The target was FliJ from Bacillales, a helical protein of the flagellar export apparatus. Its sequence: MVQYTYRFDNILSVREQEKQQTEAAYKEAVRSFEEIATTLYELLKKKEDLITYQNDRLAVGATIDEIHHFSTFITTLERTIAEVQQKVVQARTKMNYHEQKLLEKNLEIRKFEKMREKDLAIFKAEQDKVEMLYLDELSSLMYYKKEFR

The site lay along two helical stretches of the target, where aromatic and aliphatic side chains were interspersed with charged ones. The starting design was a minibinder of 71 residues: MIEELEELAQSDSDAVRVAAKQMLELIRQGGSLRSLLAFLNVIIKDEKNPEHKSAAREAAEEVEERIEREQ

Predicted complex (target, then binder):
């Protein structure tokens, strides 16, 4: 019993440590995605507000210099938005990768847990058999042999 | 929740439409419910259109229920 428990406990301990590392990487990937996605939404909202403001200024006779400033600022903002959009895609891919690794670690841990439970049941059955043989030696009670069979 | 996100994906607002499409893609790829909630909370905070805000709030409530159910 002790050797089986010690052996499987060591393997499970290593796998649980690996799972914790994968969980940490996943949580960081989630945090990073949230930050980048929030940035993207705020940039898009800023562009919408700027376009609305530009249309309002045009309706009341904006100067040529004003129109040029709006166009330049909108173009710069669109470039930034495109860059951040790519970062959102990358962050989502990293999130999905770490989530998949975490699933794989959980399945592997569950596999070892099932093997441990099976081996414990076999070991316990062997201990019961040894106990029954000892009890048969101490007494003439044949009932113990029949009950274990 | 998907119904609310699809409604938001038809929005005239580029910000709302892009956000909704990204959230739908996140769901399709099996992404994190907590990331989805964070995104919805940004819309709830900053969006001025009451219909968009209400749709985002309804979706966020369903996501919160799913998170609690899966714990």
């Amino acid at each position: 019993m002790v050797q089986y428990t010690y052996r499987f406990d060591n393997i499970l301990s290593v796998r649980e440590q690996e799972k914790q590392q994968t969980e940490a990487a996943y949580k960081e990937a989630v945090r990073s995605f949230e930050e980048i996605a929030t940035t993207l939404y705020e940039l898009l909202k800023k562009k919408e507000d700027l376009i609305t403001y530009q249309n309002d200024r045009l309706a009341v006779g904006a100067t040529i210099d004003e129109i040029h400033h709006f166009s330049t600022f909108i173009t710069t903002l669109e470039r930034t938005i495109a860059e951040v959009q790519q970062k959102v895609v990358q962050a989502r891919t990293k999130m999905n990768y770490h989530e998949q690794k975490l699933l794989e670690k959980n399945l592997e841990i569950r596999k070892f847990e099932k093997m441990r439970e099976k081996d414990l049941a076999i070991f316990k059955a062997e201990q019961d058999k040894v106990e029954m043989l000892y009890l048969d030696e101490l007494s003439s009670l044949m009932y113990y042999k029949k009950e274990f069979r | 929740m998907i119904e609310e996100l699809e409604e938001l994906a038809q929005s005239d607002s580029d910000a709302v439409r892009v956000a909704a499409k990204q959230m739908l893609e996140l769901i399709r790829q099996g992404g994190s419910l907590r990331s989805l909630l964070a995104f919805l909370n940004v819309i709830i905070k900053d969006e001025k259109n009451p219909e968009h805000k209400s749709a985002a709030r309804e979706a966020a409530e369903e996501v919160e229920e799913r998170i609690e159910r899966e714990q």

Nothing here was measured in the laboratory; all structures and effects on binding were computed.

At the outset, the binder's second and third helices rested against target Phe33, Ala37, Tyr41 and Leu44, with polar links to target Lys45, Glu48 and Asn96. Each mutant was made from, and compared with, the best design so far, called the incumbent. Replacements always refer to the binder.

The first mutant, G30Y, replaced a loop glycine that had no lasting contact with the target. The prediction was that it might well bind less avidly. No reliable bound structure emerged, so contacts could not explain the loss, though the loop may have needed glycine's flexibility.

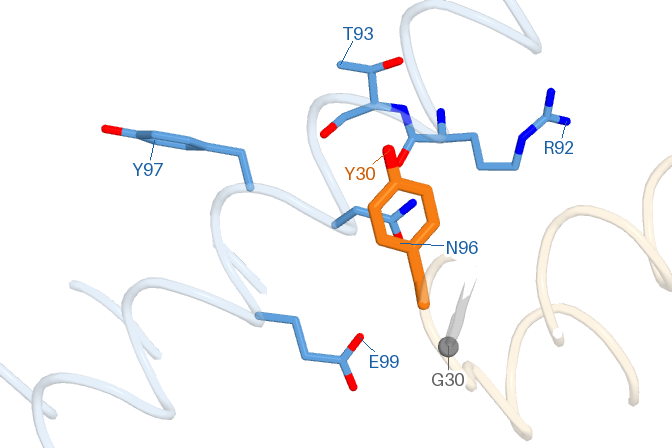
G30Y overlaid on the incumbent's pose, with the old residue gray, the new one orange, and target residues including Arg92, Asn96 and Glu99 blue. Dashes in these pictures mark polar contacts in a single prediction; the discussion ignores those that don't recur across predictions.

A15K changed a second-helix alanine that sat against target Tyr41, Leu44 and Lys45, its backbone hydrogen-bonded to target Glu48. Predicted binding went down, and the mutant could not be placed with confidence. A long, positive side chain probably fitted poorly in a tight space beside the target's lysine.

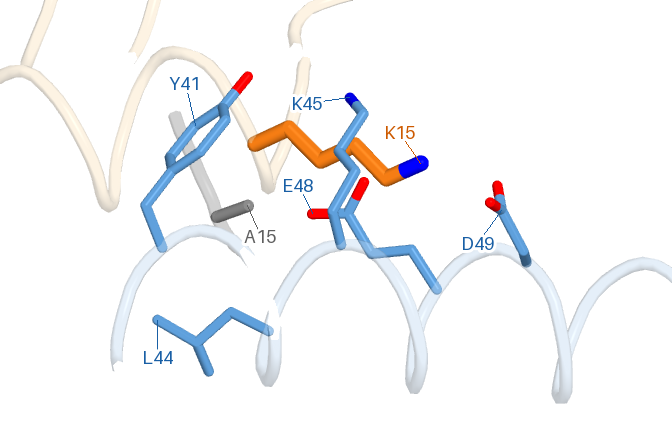
A15K overlaid on the incumbent's pose, with target Tyr41, Leu44, Lys45 and Glu48.

S32W put tryptophan in place of a loop serine that only grazed target Val30. It seemed to diminish modelled affinity. The binding geometry became uncertain, perhaps because the loop had no room for a large ring.

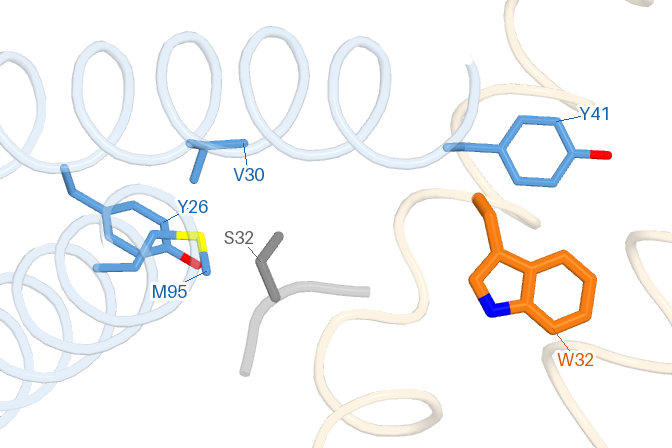
S32W superposed on the incumbent, near target Tyr26, Val30 and Met95.

D46P removed a third-helix aspartate lying near the similarly charged target Glu42. Computed affinity decreased relative to the incumbent, with no dependable pose. Proline lacks the amide hydrogen that a helix uses, a cost that likely outweighed any relief from repulsion.

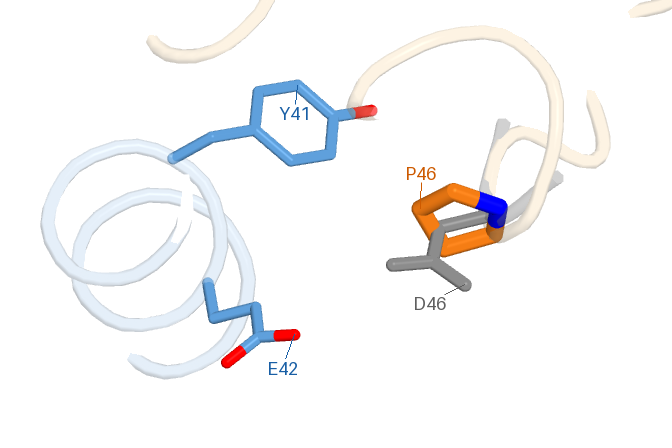
D46P overlaid on the incumbent's pose, with target Tyr41 and Glu42.

D14T altered the start of the second helix, where the aspartate's backbone bonded to target Glu48. This mutant was predicted to bind more loosely, and its contacts were unresolved. Threonine's branching may have disturbed the backbone, or the acidic group may have mattered.

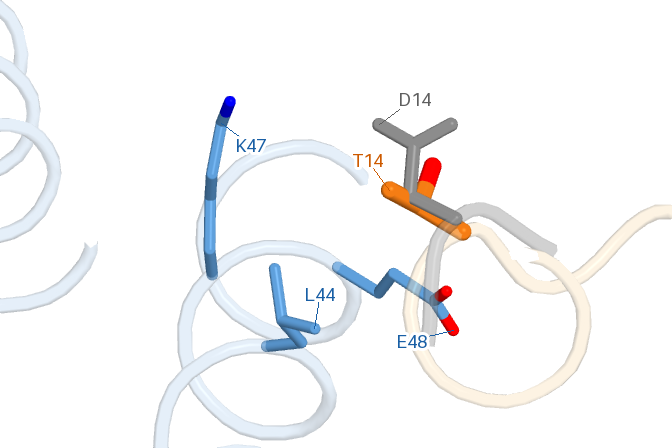
D14T superposed on the incumbent, beside target Leu44, Lys47 and Glu48.

S13E replaced the neighbouring loop serine, which also hydrogen-bonded to target Glu48. Less avid binding was expected, and no clear pose was found. The replacement plausibly traded a hydrogen bond for repulsion between two carboxylates.

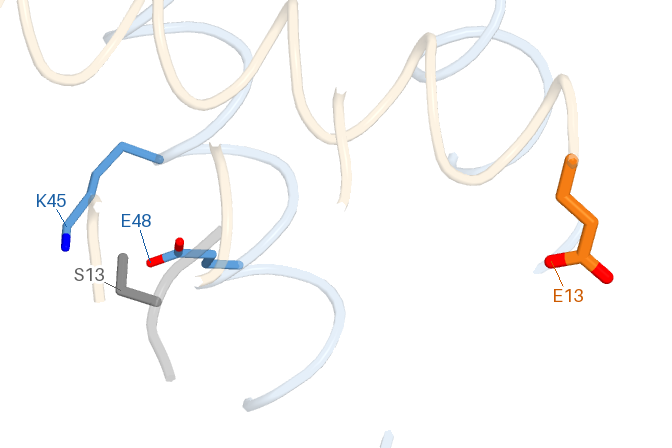
S13E overlaid on the incumbent's pose, with target Lys45 and Glu48.

Q22I, S35N and F39A came together. Binder Gln22 had brushed target Leu40, Val88 and Arg92, while on the binder's third helix Ser35 had skimmed target Glu34 and Phe39 had leaned on target Ala37. Computed binding fell, leaving the complex ill defined. Losing the aromatic ring was a possible cause, but the three effects could not be separated.

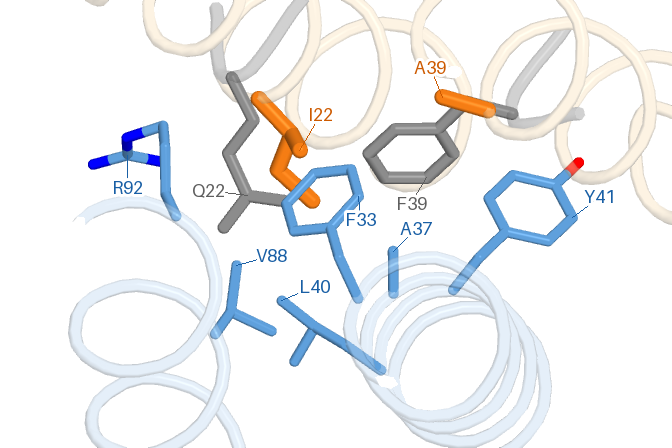
Q22I and F39A superposed on the incumbent, among target Phe33, Ala37, Leu40, Val88 and Arg92.

Another mutant combined G30L, A38K and D46L. Neither binder Gly30 nor Ala38 had touched the target consistently, and binder Asp46 had faced target Glu42. The combination appeared to lower predicted affinity. Without a trustworthy structure, no single replacement could be blamed.

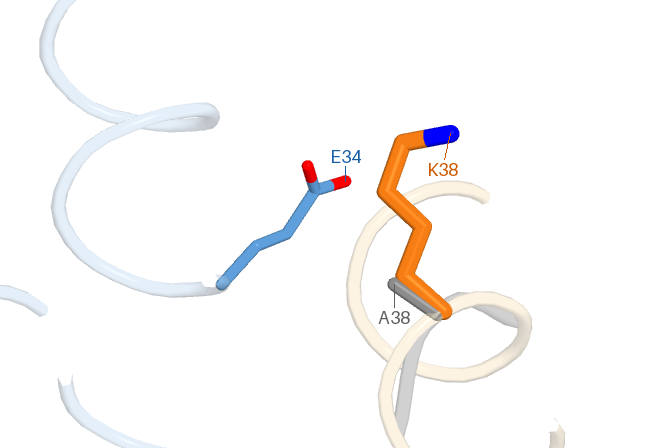
A38K overlaid on the incumbent's pose, beside target Glu34.

E47I replaced a loop glutamate that formed a salt bridge with target Lys45. Modelled affinity dropped below the incumbent's, and the binder's placement was uncertain. Isoleucine's inability to pair with a charge offered the simplest explanation.

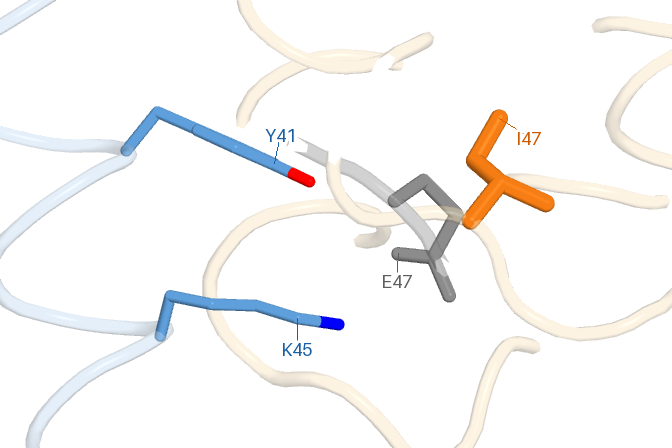
E47I superposed on the incumbent, with target Tyr41 and Lys45.

L26K changed a second-helix leucine that lay against target Phe33. Looser binding was predicted, with no settled pose. Lysine probably spoiled a nonpolar contact while bringing positive charge near target Arg92.

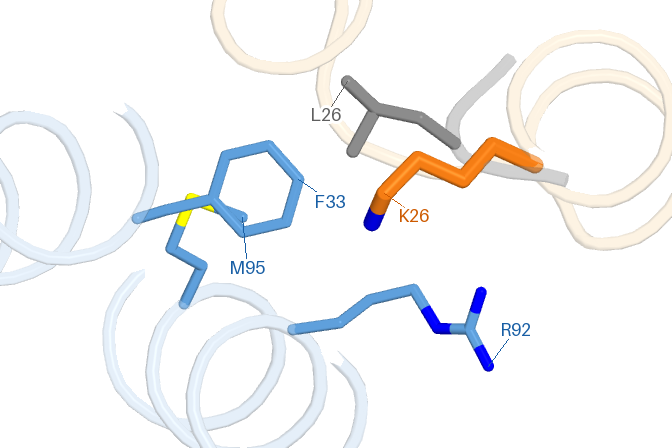
L26K with target Phe33, Arg92 and Met95.

L26W, G30N and G31T replaced that same leucine and two loop glycines that lacked steady target contacts. By the prediction, this mutant might well bind less avidly. Its interface was unresolved, so crowding by tryptophan and strain in the loop both remained possible.

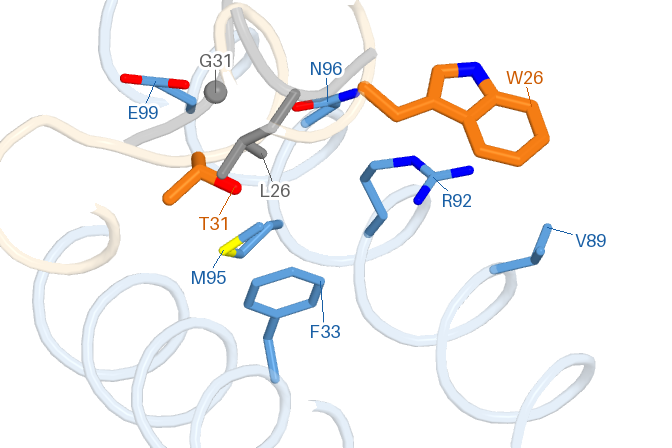
L26W and G31T overlaid on the incumbent's pose, near target Phe33, Arg92, Met95 and Glu99.

A19M lengthened a second-helix alanine that touched target Tyr41. Predicted binding went up, and this mutant became the incumbent. Methionine still met that tyrosine, but the binder shifted. Its Ser32 gained a hydrogen bond to target Glu99, while its Arg34 and Ala38 reached target Tyr26 and Phe33, respectively. The backbone bonds from binder Asp14 and Ala15 to target Glu48 were lost, as was the bond from binder Gln29 to target Asn96. The longer, flexible nonpolar side chain may have helped by reseating the whole binder.

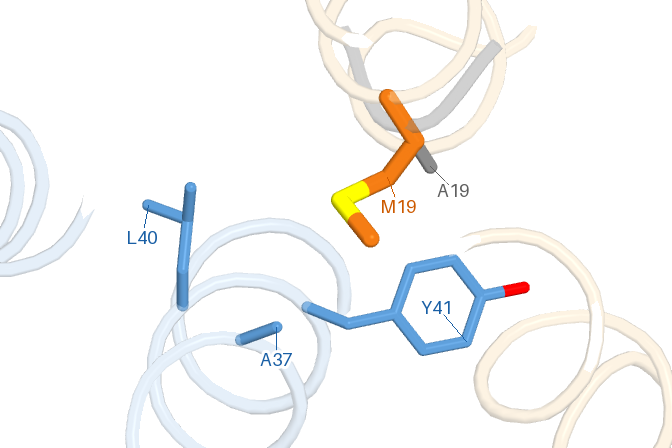
A19M with target Ala37, Leu40 and Tyr41.

On this background, A15L enlarged the alanine nestled among target Tyr41, Leu44 and Lys45. Modelled affinity diminished sharply, and no credible pose remained. Since both leucine and lysine fared badly here, size was a likelier problem than charge alone.

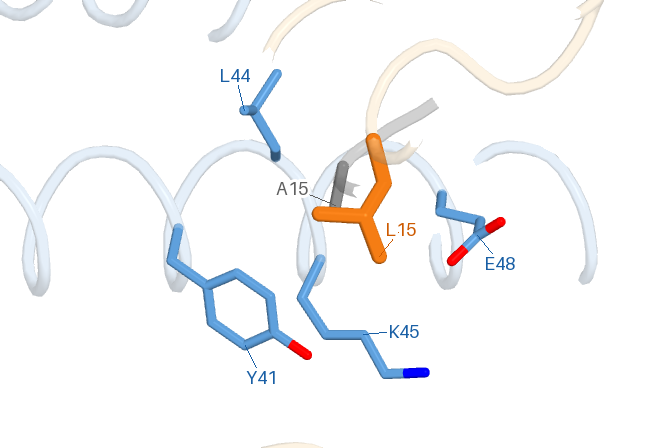
A15L with target Tyr41, Leu44, Lys45 and Glu48.

Q29E put a charge on a second-helix residue that had lightly touched target Arg92. Computed affinity roughly matched the incumbent's, and the replacement was not kept. Glutamate did form a salt bridge with the arginine, but the cost of shedding water may have cancelled the gain.

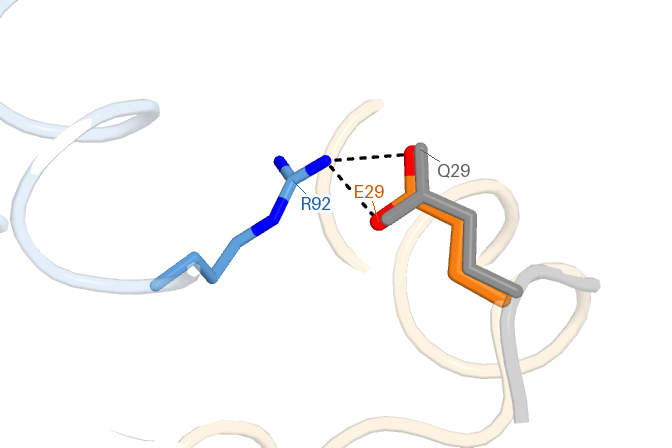
Q29E with target Arg92.

S13A, F39Y and E47F were applied jointly. Binder Ser13 had bonded to target Glu48, and binder Phe39 had contacted target Phe33, Ala37 and Val88. Binder Glu47 had made polar links to target Tyr41 and Lys45. Far looser binding was predicted, without a reliable pose. Removing two polar anchors could have accounted for this, although the added hydroxyl might also have contributed.

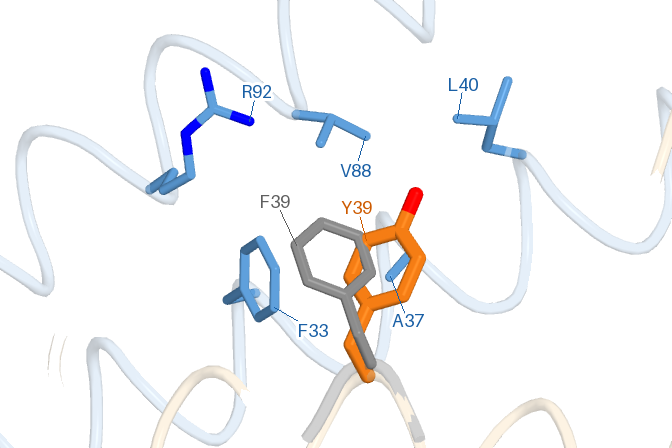
F39Y superposed on the incumbent, among target Phe33, Ala37, Leu40 and Val88.

A56W replaced a fourth-helix alanine that made no regular contact with the target. This mutant was expected to bind far more avidly, and it became the incumbent, retaining A19M. Tryptophan both pressed against target Tyr41 and hydrogen-bonded to it. Binder Met19, Glu25 and Leu26 gained contacts with target Leu40, Arg92 and Phe33, respectively, while binder Arg34, Ala38 and Phe39 lost theirs with target Tyr26, Phe33 and Val88. The indole probably spanned a gap that alanine could not, offering the tyrosine a broad surface and a hydrogen-bond donor.

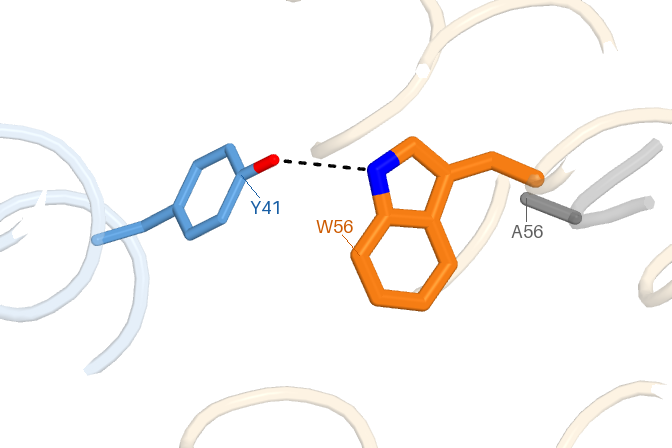
A56W with target Tyr41.

S32H changed the loop serine that now held target Glu99 through both backbone and side chain. Predicted binding went down. Histidine hydrogen-bonded to target Tyr26, Asn96 and Glu99 and lay against target Met95, and binder Ser35 reached target Val30. However, the backbone bond disappeared, along with bonds from binder Gln29 to target Arg92 and binder Ser35 to target Glu99. As with tryptophan here, a ring may have disturbed its neighbours more than its own contacts repaid.

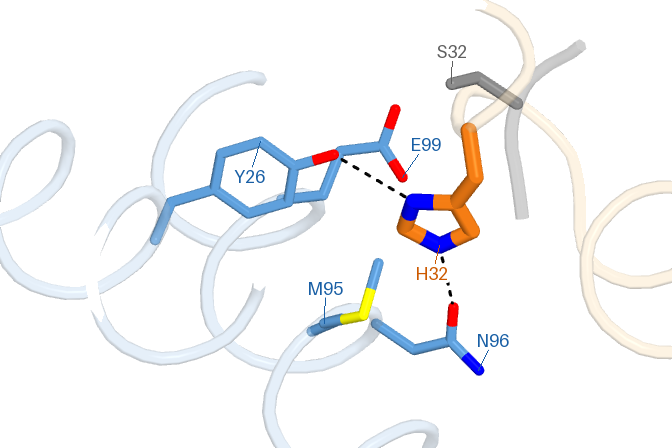
S32H with target Tyr26, Met95, Asn96 and Glu99.

D46Q neutralised the aspartate near target Glu42. It seemed to leave computed affinity about intact, and the incumbent stayed. Glutamine settled against target Thr38 and Tyr41, while binder Leu26 lost touch with target Phe33. The like charges had apparently cost little.

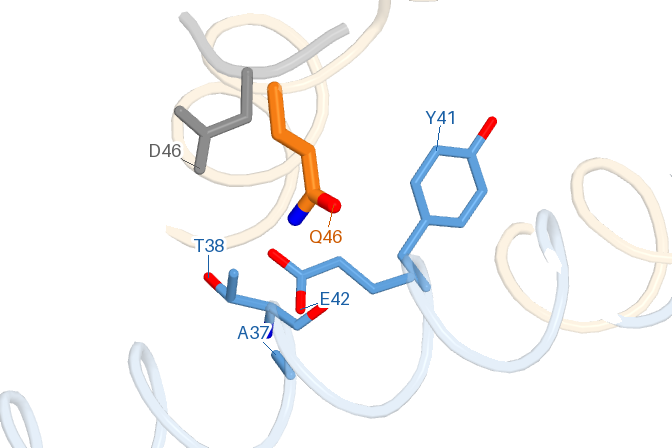
D46Q with target Thr38, Tyr41 and Glu42.

D14E, E25D and A38I altered helical residues that had only glancing contacts with target Glu48, Arg92 and Glu34, respectively. Predicted affinity increased relative to the incumbent, and all three were kept. Binder Glu14 lay against target Leu44 and Lys47, formed a salt bridge with that lysine, and bonded through its backbone to target Glu48. Binder Ile38 fitted among target Val30, Phe33, Glu34 and Met95. Binder Asp25 scarcely reached target Arg92, against which the longer glutamate had packed, and binder Leu26 left target Phe33. A longer reach at position 14 and more nonpolar surface at position 38 were plausible benefits, but neither was tested alone.

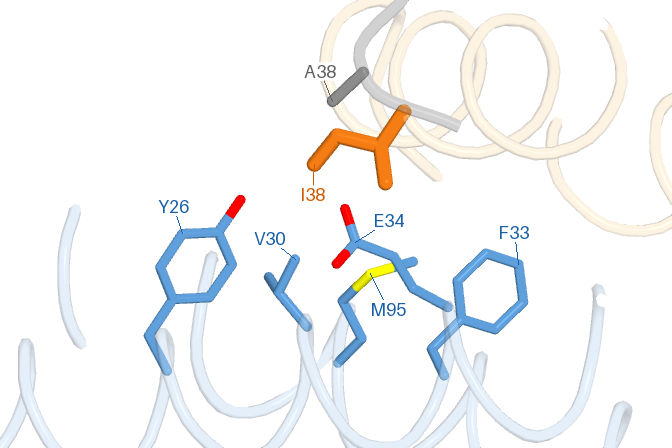
A38I with target Val30, Phe33, Glu34 and Met95.

The best design overall thus carried D14E, A19M, E25D, A38I and A56W, and was predicted to bind far better than the start. Its sequence: MIEELEELAQSDSEAVRVMAKQMLDLIRQGGSLRSLLIFLNVIIKDEKNPEHKSAWREAAEEVEERIEREQ

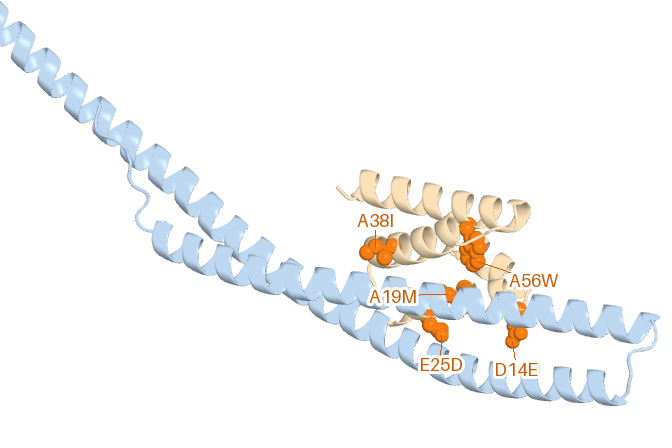
The whole final complex, with the target pale blue, the binder pale orange, and side chains that differ from the start as orange spheres.

Taken together, the predictions favoured surrounding target Tyr41 with nonpolar side chains of the appropriate size: tryptophan at binder position 56, methionine at 19 and a small alanine at 15. Binder Ile38 and Phe39 covered a second patch around target Phe33, although the evidence for them came only from combined replacements. At the edges, the favoured design had acidic residues at 14 and 47, facing target Lys47 and Lys45, and serines at 13 and 32, bonding to target Glu48 and Glu99.

In the binder, the predictions disfavoured bulk at 15 or 32, glutamate at 13, threonine at 14, lysine at 26, proline at 46, a hydrophobic residue at 47, and loss of Gly30. Adding a salt bridge at 29 or removing the like charge at 46 made little predicted difference.